# Tuning a nanobody against an Lcl C-terminal domain

The surface this nanobody covers is mostly loops, flanked by a few strand residues. One loop mixes hydrophobic and charged side chains, and several aromatic residues lie nearby. The target is an Lcl C-terminal domain-containing protein from Nitrospinota, and the sequence may be just one domain of it. All structures and binding effects here are computed, and none has been tested experimentally.

Target: MEHQKSGETGEILENKPKKRFVDNGDGTVTDYENNLMWKQTDAFQDTSKWTNWFTSQDYIRQLNLKKFAGYNTWRMPTIEEAESLFDENMSIRDMDRFEIYISPCFSPAGGFTTWTIEEREHGTAVVFYYRYGHANLANKELDVTKDTVRAVRSIS

Starting nanobody: DVQLVESGGGLVQAGGSLRVSCAASGRTSSIYLMGWFRQAPGKEREFVAAITLSDGKTYYADSVKGRFTISRDSAKNTVYLQMNSLKPEDTAVYYCAAMVPLERVGGYPIGLQTYWGQGTQVTVSS

In silico complex, binder last:
């Protein structure tokens, strides 16, 4: 019986850094640190329309109906999941050519925000801003700001 | 600073109509959009209708579409909500809202700060 858990092959593989974000080549990006899979393009990139909170859910419902990339478990992110994409050491350019601080595995020329599932008072929900690295509140019924949604699912 | 004064609330029987108005003063040139929210006792304030001041695009909550109409008199910095076919569930305090961009990029607002009026009561009796 060769050495185990600490066996040479297994320990070597466990010690090698694993890339956090992987472009799967099918329009999805895997985040191995958080065990999440993200859609590579946002709703604005797919539809040429900014969203409100309700039309963001409609967009995600359509992804699930067509089983985008073979999955029907797409959802809006939580604020913690949305924030986890923010990393000042990585950037791409949004559709207005400003830097947004997310992995180059994602497609450029999208929006700079994502709606999240967290609702707040007076008909608002939380939106995370990748240009600025913080969240804000936005009215769920209005699409007058440049807001979009980045779909996510858990990898079980 | 933006100040908002609502008027026109009151008591009306179900099936009736009422028009509320809101006059804006102060830094009105900074306002991107004006609208109406309402709050019934024990409920959260909810969106009713809004109009963008540059191009007149309107927005309505599903619960009021076809019954309520928002409009603006730009010369007077005033918005109106015409409420027709009123139902008891429309009973609420109606708040005028003015929304000012936190930032503009390429002519588009990035984030909105909301200023509120003091509200006007609308009561629909059955």
């Amino acid at each position: 019986m060769e050495h185990q858990k600490s066996g040479e092959t297994g320990e070597i593989l466990e010690n090698k850094p694993k890339k956090r974000f992987v472009d799967n080549g099918d329009g999805t990006v895997t985040d191995y640190e958080n065990n999440l899979m993200w859609k590579q393009t946002d709703a604005f990139q797919d539809t040429s329309k900014w969203t409100n909170w309700f039309t963001s859910q409609d967009y995600i419902r359509q992804l699930n109906l067509k089983k985008f990339a073979g999955y029907n478990t797409w959802r809006m992110p939580t604020i913690e999941e949305a924030e986890s994409l923010f990393d000042e050491n990585m950037s791409i350019r949004d559709m207005d050519r400003f830097e947004i601080y997310i992995s180059p595995c994602f497609s450029p020329a999208g929006g700079f925000t994502t709606w999240t599932i967290e609702e707040r008072e007076h008909g608002t929900a939380v939106v995370f801003y990748y240009r600025y690295g913080h969240a804000n509140l936005a009215n769920k019924e209005l699409d007058v700001t440049k807001d979009t949604v980045r779909a996510v699912r858990s990898i079980s | 600073d933006v100040q908002l004064v609502e008027s026109g609330g009151g008591l009306v029987q179900a099936g009736g109509s009422l028009r509320v108005s809101c006059a804006a003063s102060g830094r009105t040139s900074s306002i991107y959009l004006m609208g109406w929210f309402r709050q019934a006792p024990g409920k959260e304030r909810e969106f009713v209708a809004a109009i963008t001041l540059s191009d007149g695009k309107t927005y309505y909550a599903d619960s009021v579409k076809g019954r309520f109409t928002i409009s603006r008199d730009s010369a007077k910095n005033t918005v109106y909500l015409q409420m027709n076919s009123l139902k008891p569930e429309d009973t609420a305090v109606y708040y005028c809202a003015a929304m000012v961009p936190l930032e503009r990029v390429g002519g588009y607002p990035i984030g909105l700060q909301t200023y509120w009026g003091q509200g006007t009561q609308v009561t629909v009796s059955s």

Numbering is sequential along each chain, not by an antibody scheme. In the starting model, the target's E141–K146 loop meets binder Y32 and L33 in CDR1, framework F47, K57 and Y59 in CDR2, and M99, Y108, P109 and L112 in CDR3. CDR3 also reaches target F98, F112 and Y132, while framework R45 rests against target H122.

## 1. M99W/V105S

M99W/V105S is predicted to diminish binding sharply. In the starting CDR3, M99 lies against target L142 and V105 against target F98. Tryptophan adds bulk, while serine gives up hydrophobic surface. The mutant cannot be placed reliably on the target, and neither mutation can be singled out.

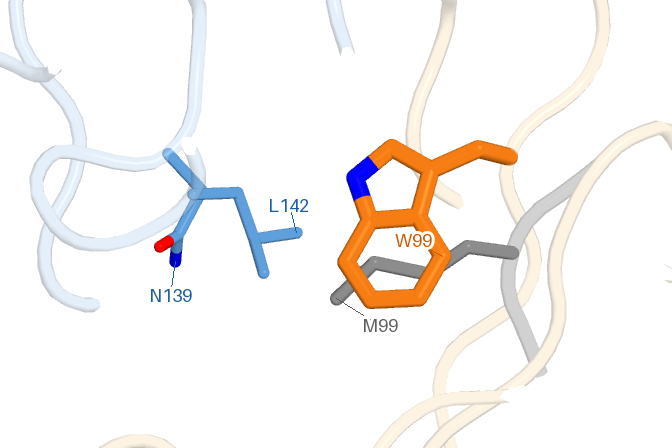
M99W near target N139 and L142, with the old side chain gray, the new one orange and target residues blue. These views use one predicted model apiece and draw its polar contacts as dashes; the description keeps to bonds found in a majority of the models.

## 2. Y108H/P109V

With Y108H/P109V, predicted affinity falls far below that of the start. These CDR3 residues originally touch target K146 and T145, respectively. A smaller ring and the loss of proline's backbone constraint may unsettle the loop, although the new contacts are uncertain.

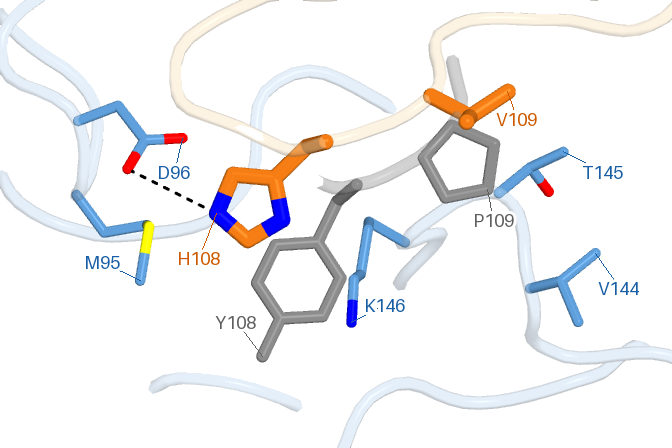
Y108H/P109V beside target D96, V144, T145 and K146.

## 3. E103M/V105S/G111T

The predicted effect of E103M/V105S/G111T, all in CDR3, is strongly negative. Methionine gives up E103's hydrogen bond to target Y132, and serine offers target F98 less nonpolar surface. Threonine adds a side chain where G111 only grazes target Y129, N136 and T145. Without a dependable model of the complex, the cause stays open.

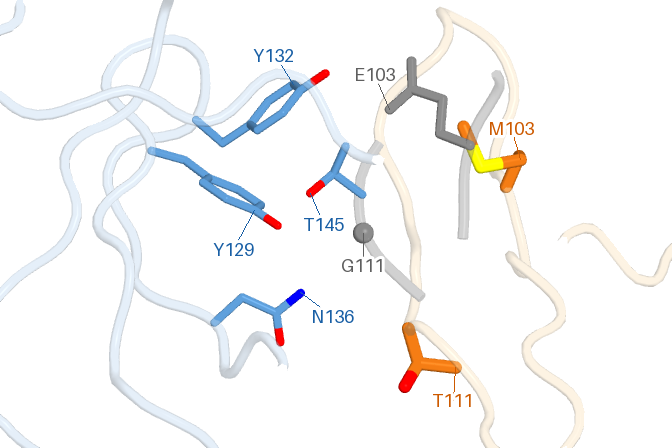
E103M/G111T laid onto the earlier design's pose, near target Y129, Y132, N136 and T145.

## 4. Y108L/L112F

Predicted binding is much weaker for Y108L/L112F. CDR3 loses an aromatic ring beside target K146 and gains one where L112 meets target T145. Both replacements are hydrophobic, so shape may be the difficulty, but the binding mode is unresolved.

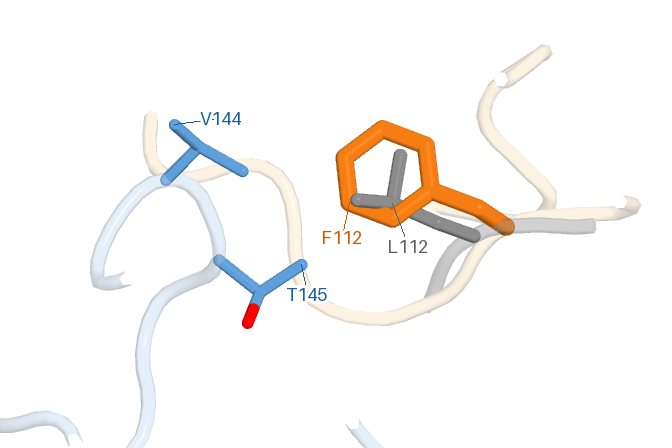
L112F superimposed on the earlier design's pose, beside target V144 and T145.

## 5. L33F/G111F

L33F/G111F is computed to be highly unfavorable. CDR1's L33 already sits against target V144, and CDR3's G111 lies close to target Y129. Phenyl rings could crowd either spot, though the model is too uncertain to show this.

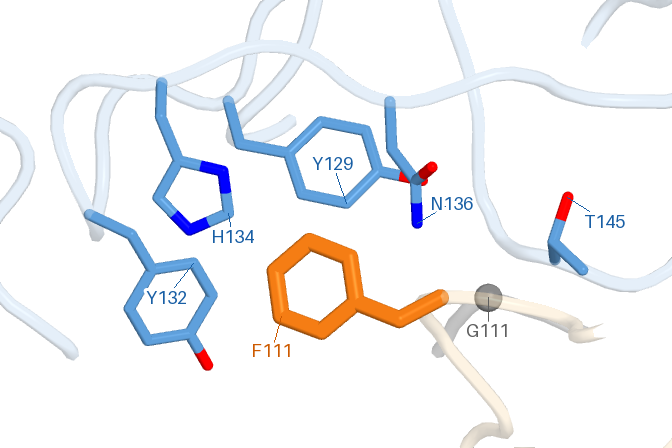
G111F among target Y129, Y132, H134, N136 and T145.

## 6. V105Y/Y108Q/P109T

Predicted affinity falls steeply with V105Y/Y108Q/P109T. The original CDR3 residues contact target F98, K146 and T145, respectively. Enlarging the first, making the others more polar and freeing the backbone might reshape the loop. No trustworthy placement emerges.

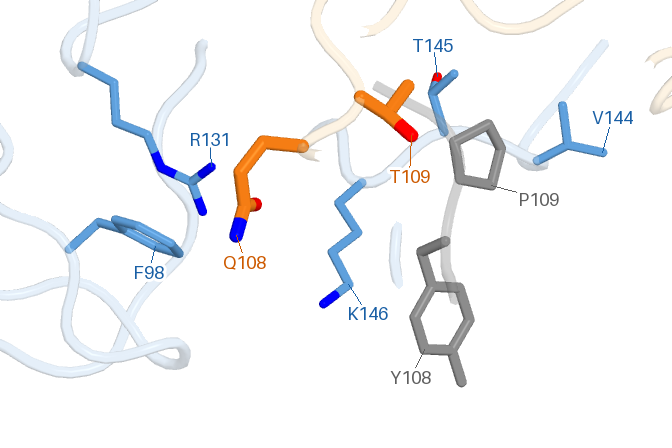
Y108Q/P109T laid onto the earlier design's pose, near target V144, T145 and K146.

## 7. Y59W/P109G

Y59W/P109G has a large negative predicted effect, leaving the start as the running best. CDR2's Y59 lies against target L142 and V144 and hydrogen-bonds to D143. Tryptophan is larger and lacks the hydroxyl, while glycine removes the CDR3 proline ring beside target T145. Either could matter, and the mutant's contacts are unknown.

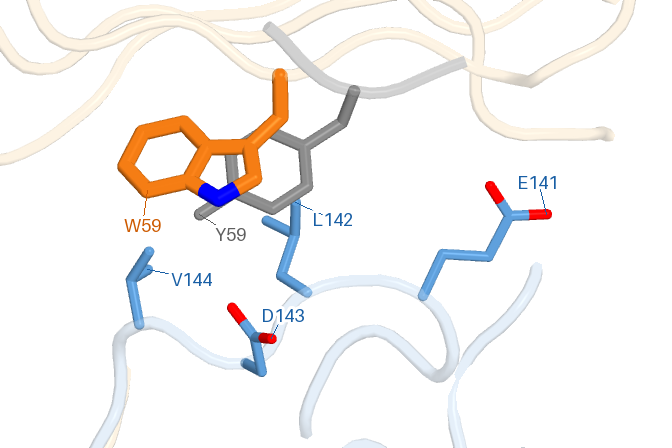
Y59W beside target E141, L142, D143 and V144.

## 8. M99W/G111T

M99W/G111T is predicted to boost binding and becomes the running best. In CDR3, W99 keeps methionine's contact with target L142 and extends to N139. T111 settles against target Y129, which glycine only brushed. Binder Y108 also gains contact with target V144, including a hydrogen bond to its backbone.

The larger side chains plausibly fill spare room. Both appeared in unfavorable combinations (mutants 1 and 3), so a poor result for a group does not rule out each member.

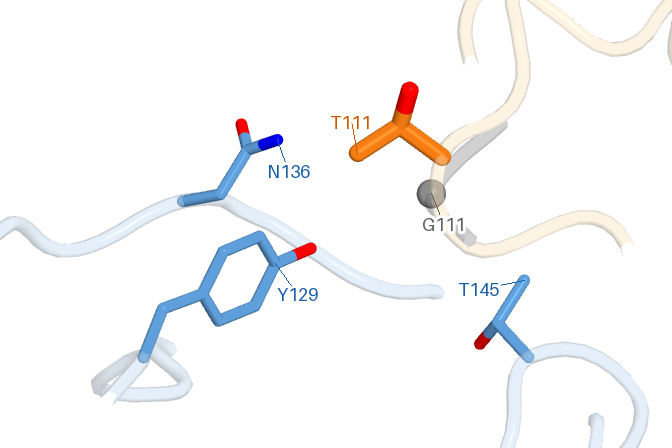
G111T near target Y129, N136 and T145.

## 9. L33Y/Y108R/T111N

For L33Y/Y108R/T111N, predicted binding is far weaker than for the new running best. There, binder L33 touches target L142 and V144, Y108 runs along V144–K146, and T111 meets Y129. The mutations add polarity at these contacts, and arginine could be repelled by target K146. This is inference, since the mutant has no reliable placement.

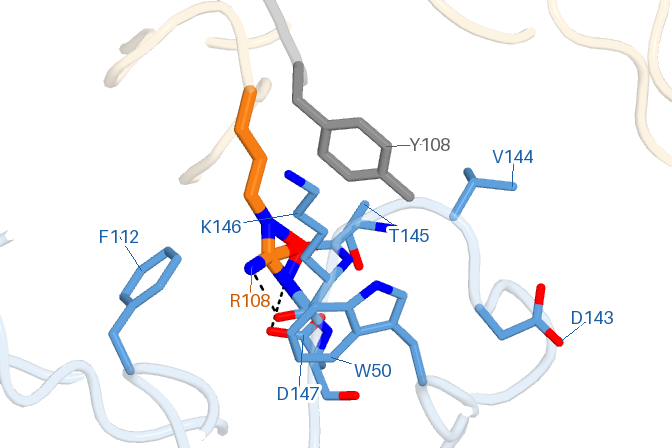
Y108R near target F112 and the D143–D147 stretch.

## 10. V105Y/I110P

V105Y/I110P is computed to be very unfavorable. CDR3's I110 nestles against target F112 and Y132, and its backbone hydrogen-bonds to Y129. Proline restricts the backbone and lacks an amide hydrogen, which could disrupt that arrangement. Tyrosine may also be too large beside target F98. The uncertain model cannot separate these possibilities.

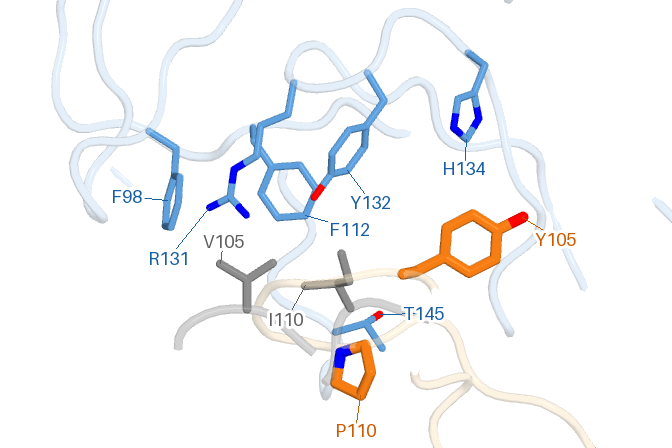
V105Y/I110P overlaid on the earlier design's pose, with target F98, F112, R131 and Y132.

## 11. K57R/V105S

Predicted affinity rises with K57R/V105S, and both mutations join the running best. In CDR2, arginine preserves lysine's salt bridge to target D143. In CDR3, serine trades valine's contact with target F98 for a hydrogen bond to R131. Binder Y108 leaves target V144 and T145 and hydrogen-bonds to D96, while binder P109 regains contact with T145.

A small hydroxyl seems to suit this partly polar spot. Yet V105S was also in mutants 1 and 3, so any benefit may depend on context, or the gain may come from R57.

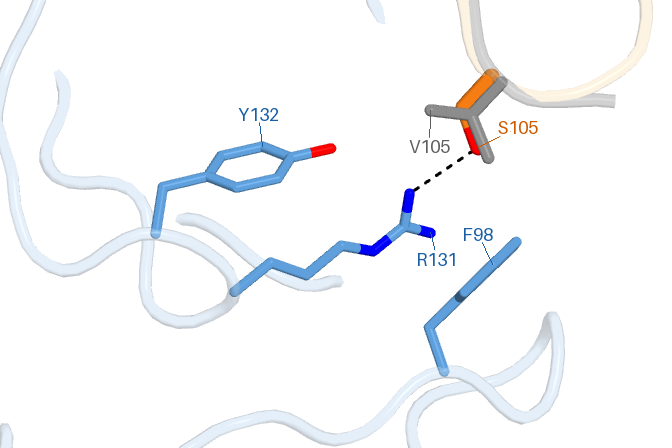
V105S beside target F98, R131 and Y132.

## 12. A50T/Y108F/I110L

A50T/Y108F/I110L is predicted to diminish binding greatly. Phenylalanine lacks the hydroxyl with which Y108 can bond to target D96. Leucine shifts the side-chain branch facing target F112 and Y132, and threonine enlarges CDR2's A50, which only skims target L142. Even these modest changes together leave the complex poorly defined.

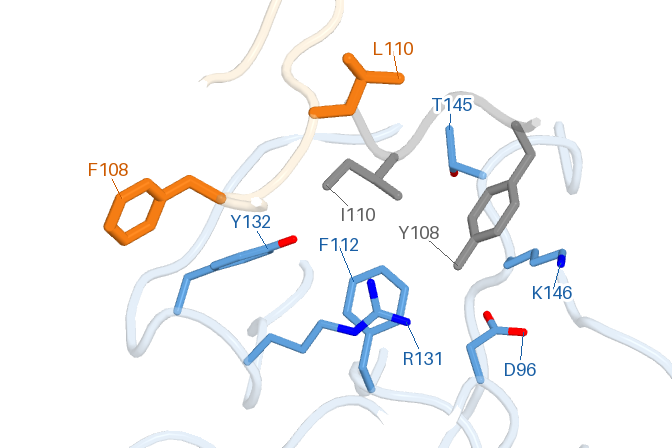
Y108F/I110L laid onto the earlier design's pose, near target D96, F112, Y132 and K146.

## 13. T52I/Y108R

The predicted effect of T52I/Y108R is strongly negative. CDR2's T52 hardly reaches target V144, whereas Y108 engages both D96 and K146. Arginine might pair with the aspartate, but it replaces a flat ring with a positive charge beside the lysine. That is a plausible cost, though no dependable structure confirms it.

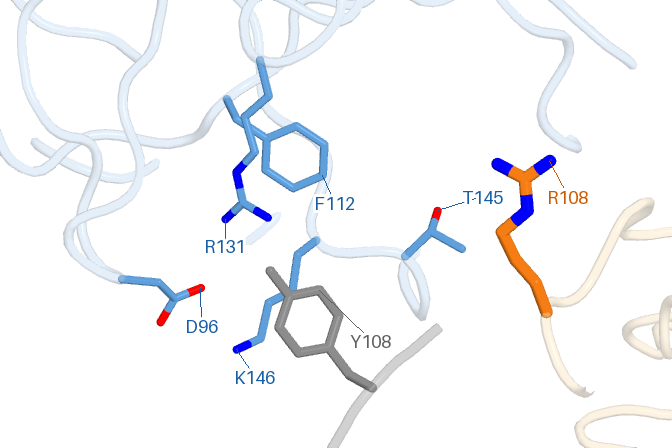
Y108R superimposed on the earlier design's pose, near target D96, R131 and K146.

## 14. Y32G/Y108W

Predicted binding is weaker with Y32G/Y108W. In CDR1, glycine loses Y32's contact with target V144. W108 stays against target K146 but lacks the hydrogen bond to D96. Binder S105 gains hydrogen bonds to D96 and, through its backbone, K146, while P109 leaves target T145. The new bonds apparently do not make up for the losses.

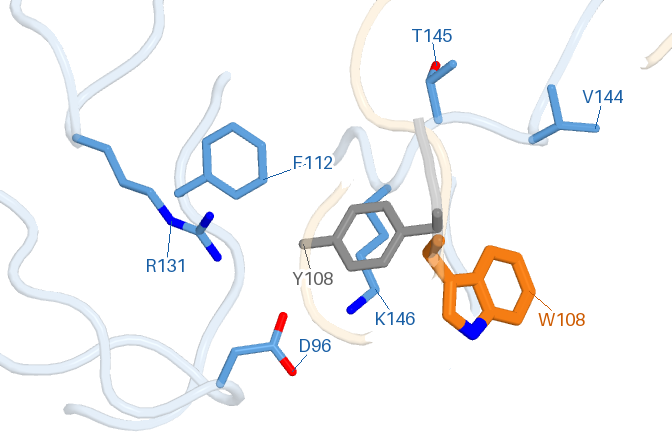
Y108W among target D96, F112, T145 and K146.

## 15. T52L/E103M/R104I

T52L/E103M/R104I is computed to be favorable, and all three mutations are carried forward. By this stage CDR3's E103 has no stable target contact, whereas M103 lies against target Y132, a natural pairing of methionine with an aromatic ring. Binder S105 gains a hydrogen bond to Y132 and T111 reaches target N136, although P109 loses target T145.

CDR2 position 52 still only grazes target V144, and position 104 has no lasting contact before or after. The contacts do not explain any contribution from those two.

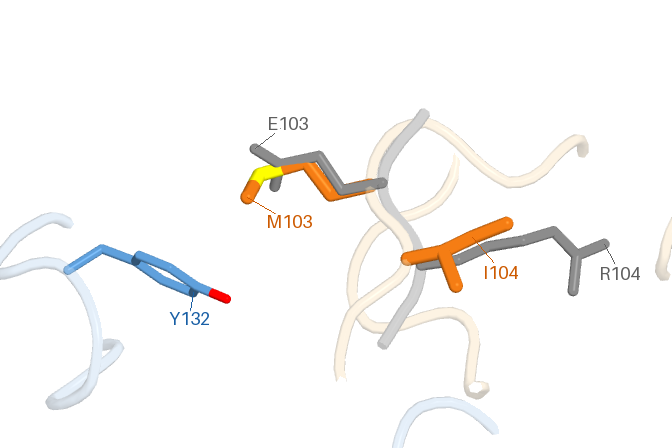
E103M/R104I with target Y132.

## 16. Y108H/L112E

Y108H/L112E makes predicted affinity fall sharply, so the running best is unchanged. Histidine shrinks the CDR3 ring lying against target D96 and K146. Glutamate puts a charge where leucine meets target T145, which could be costly to bury. The mutant's own contacts cannot be established.

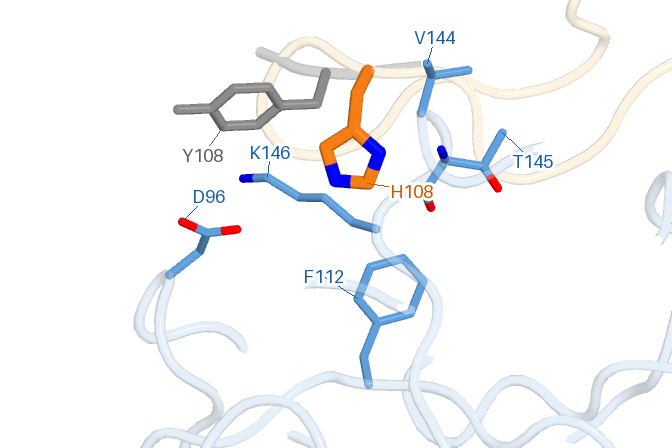
Y108H near target D96, F112, T145 and K146.

## The overall best design

Mutant 15 is the overall best, with far stronger predicted binding than the start and a confidently modeled interface. It carries T52L/K57R/M99W/E103M/R104I/V105S/G111T.

Final nanobody: DVQLVESGGGLVQAGGSLRVSCAASGRTSSIYLMGWFRQAPGKEREFVAAILLSDGRTYYADSVKGRFTISRDSAKNTVYLQMNSLKPEDTAVYYCAAWVPLMISGGYPITLQTYWGQGTQVTVSS

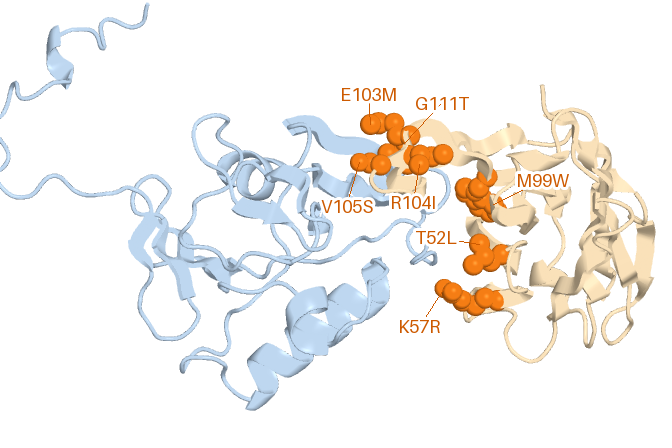
The final complex, with the target pale blue, the binder pale orange and side chains that differ from the start as orange spheres.

## What this target wants

The predictions favor hydrophobic and aromatic cover for target L142 and V144, supplied by binder Y32, L33, F47, Y59 and W99, with L112 against T145. Polar contacts accompany it: a positive side chain at binder position 57 and Y59 engage target D143, and W99 hydrogen-bonds to N139.

Around target Y129, R131 and Y132, the favored CDR3 has a flexible nonpolar residue at 103, a small hydroxyl at 105, isoleucine at 110 and a compact threonine at 111. Gains came in combinations, so no single mutation earns the credit.

The predictions also favor keeping binder Y108 beside target D96 and K146. Every mutant replacing it fared worse, as did those replacing P109 or I110 or putting an aromatic ring at 33. Other mutations always came along, so these are changes to avoid provisionally.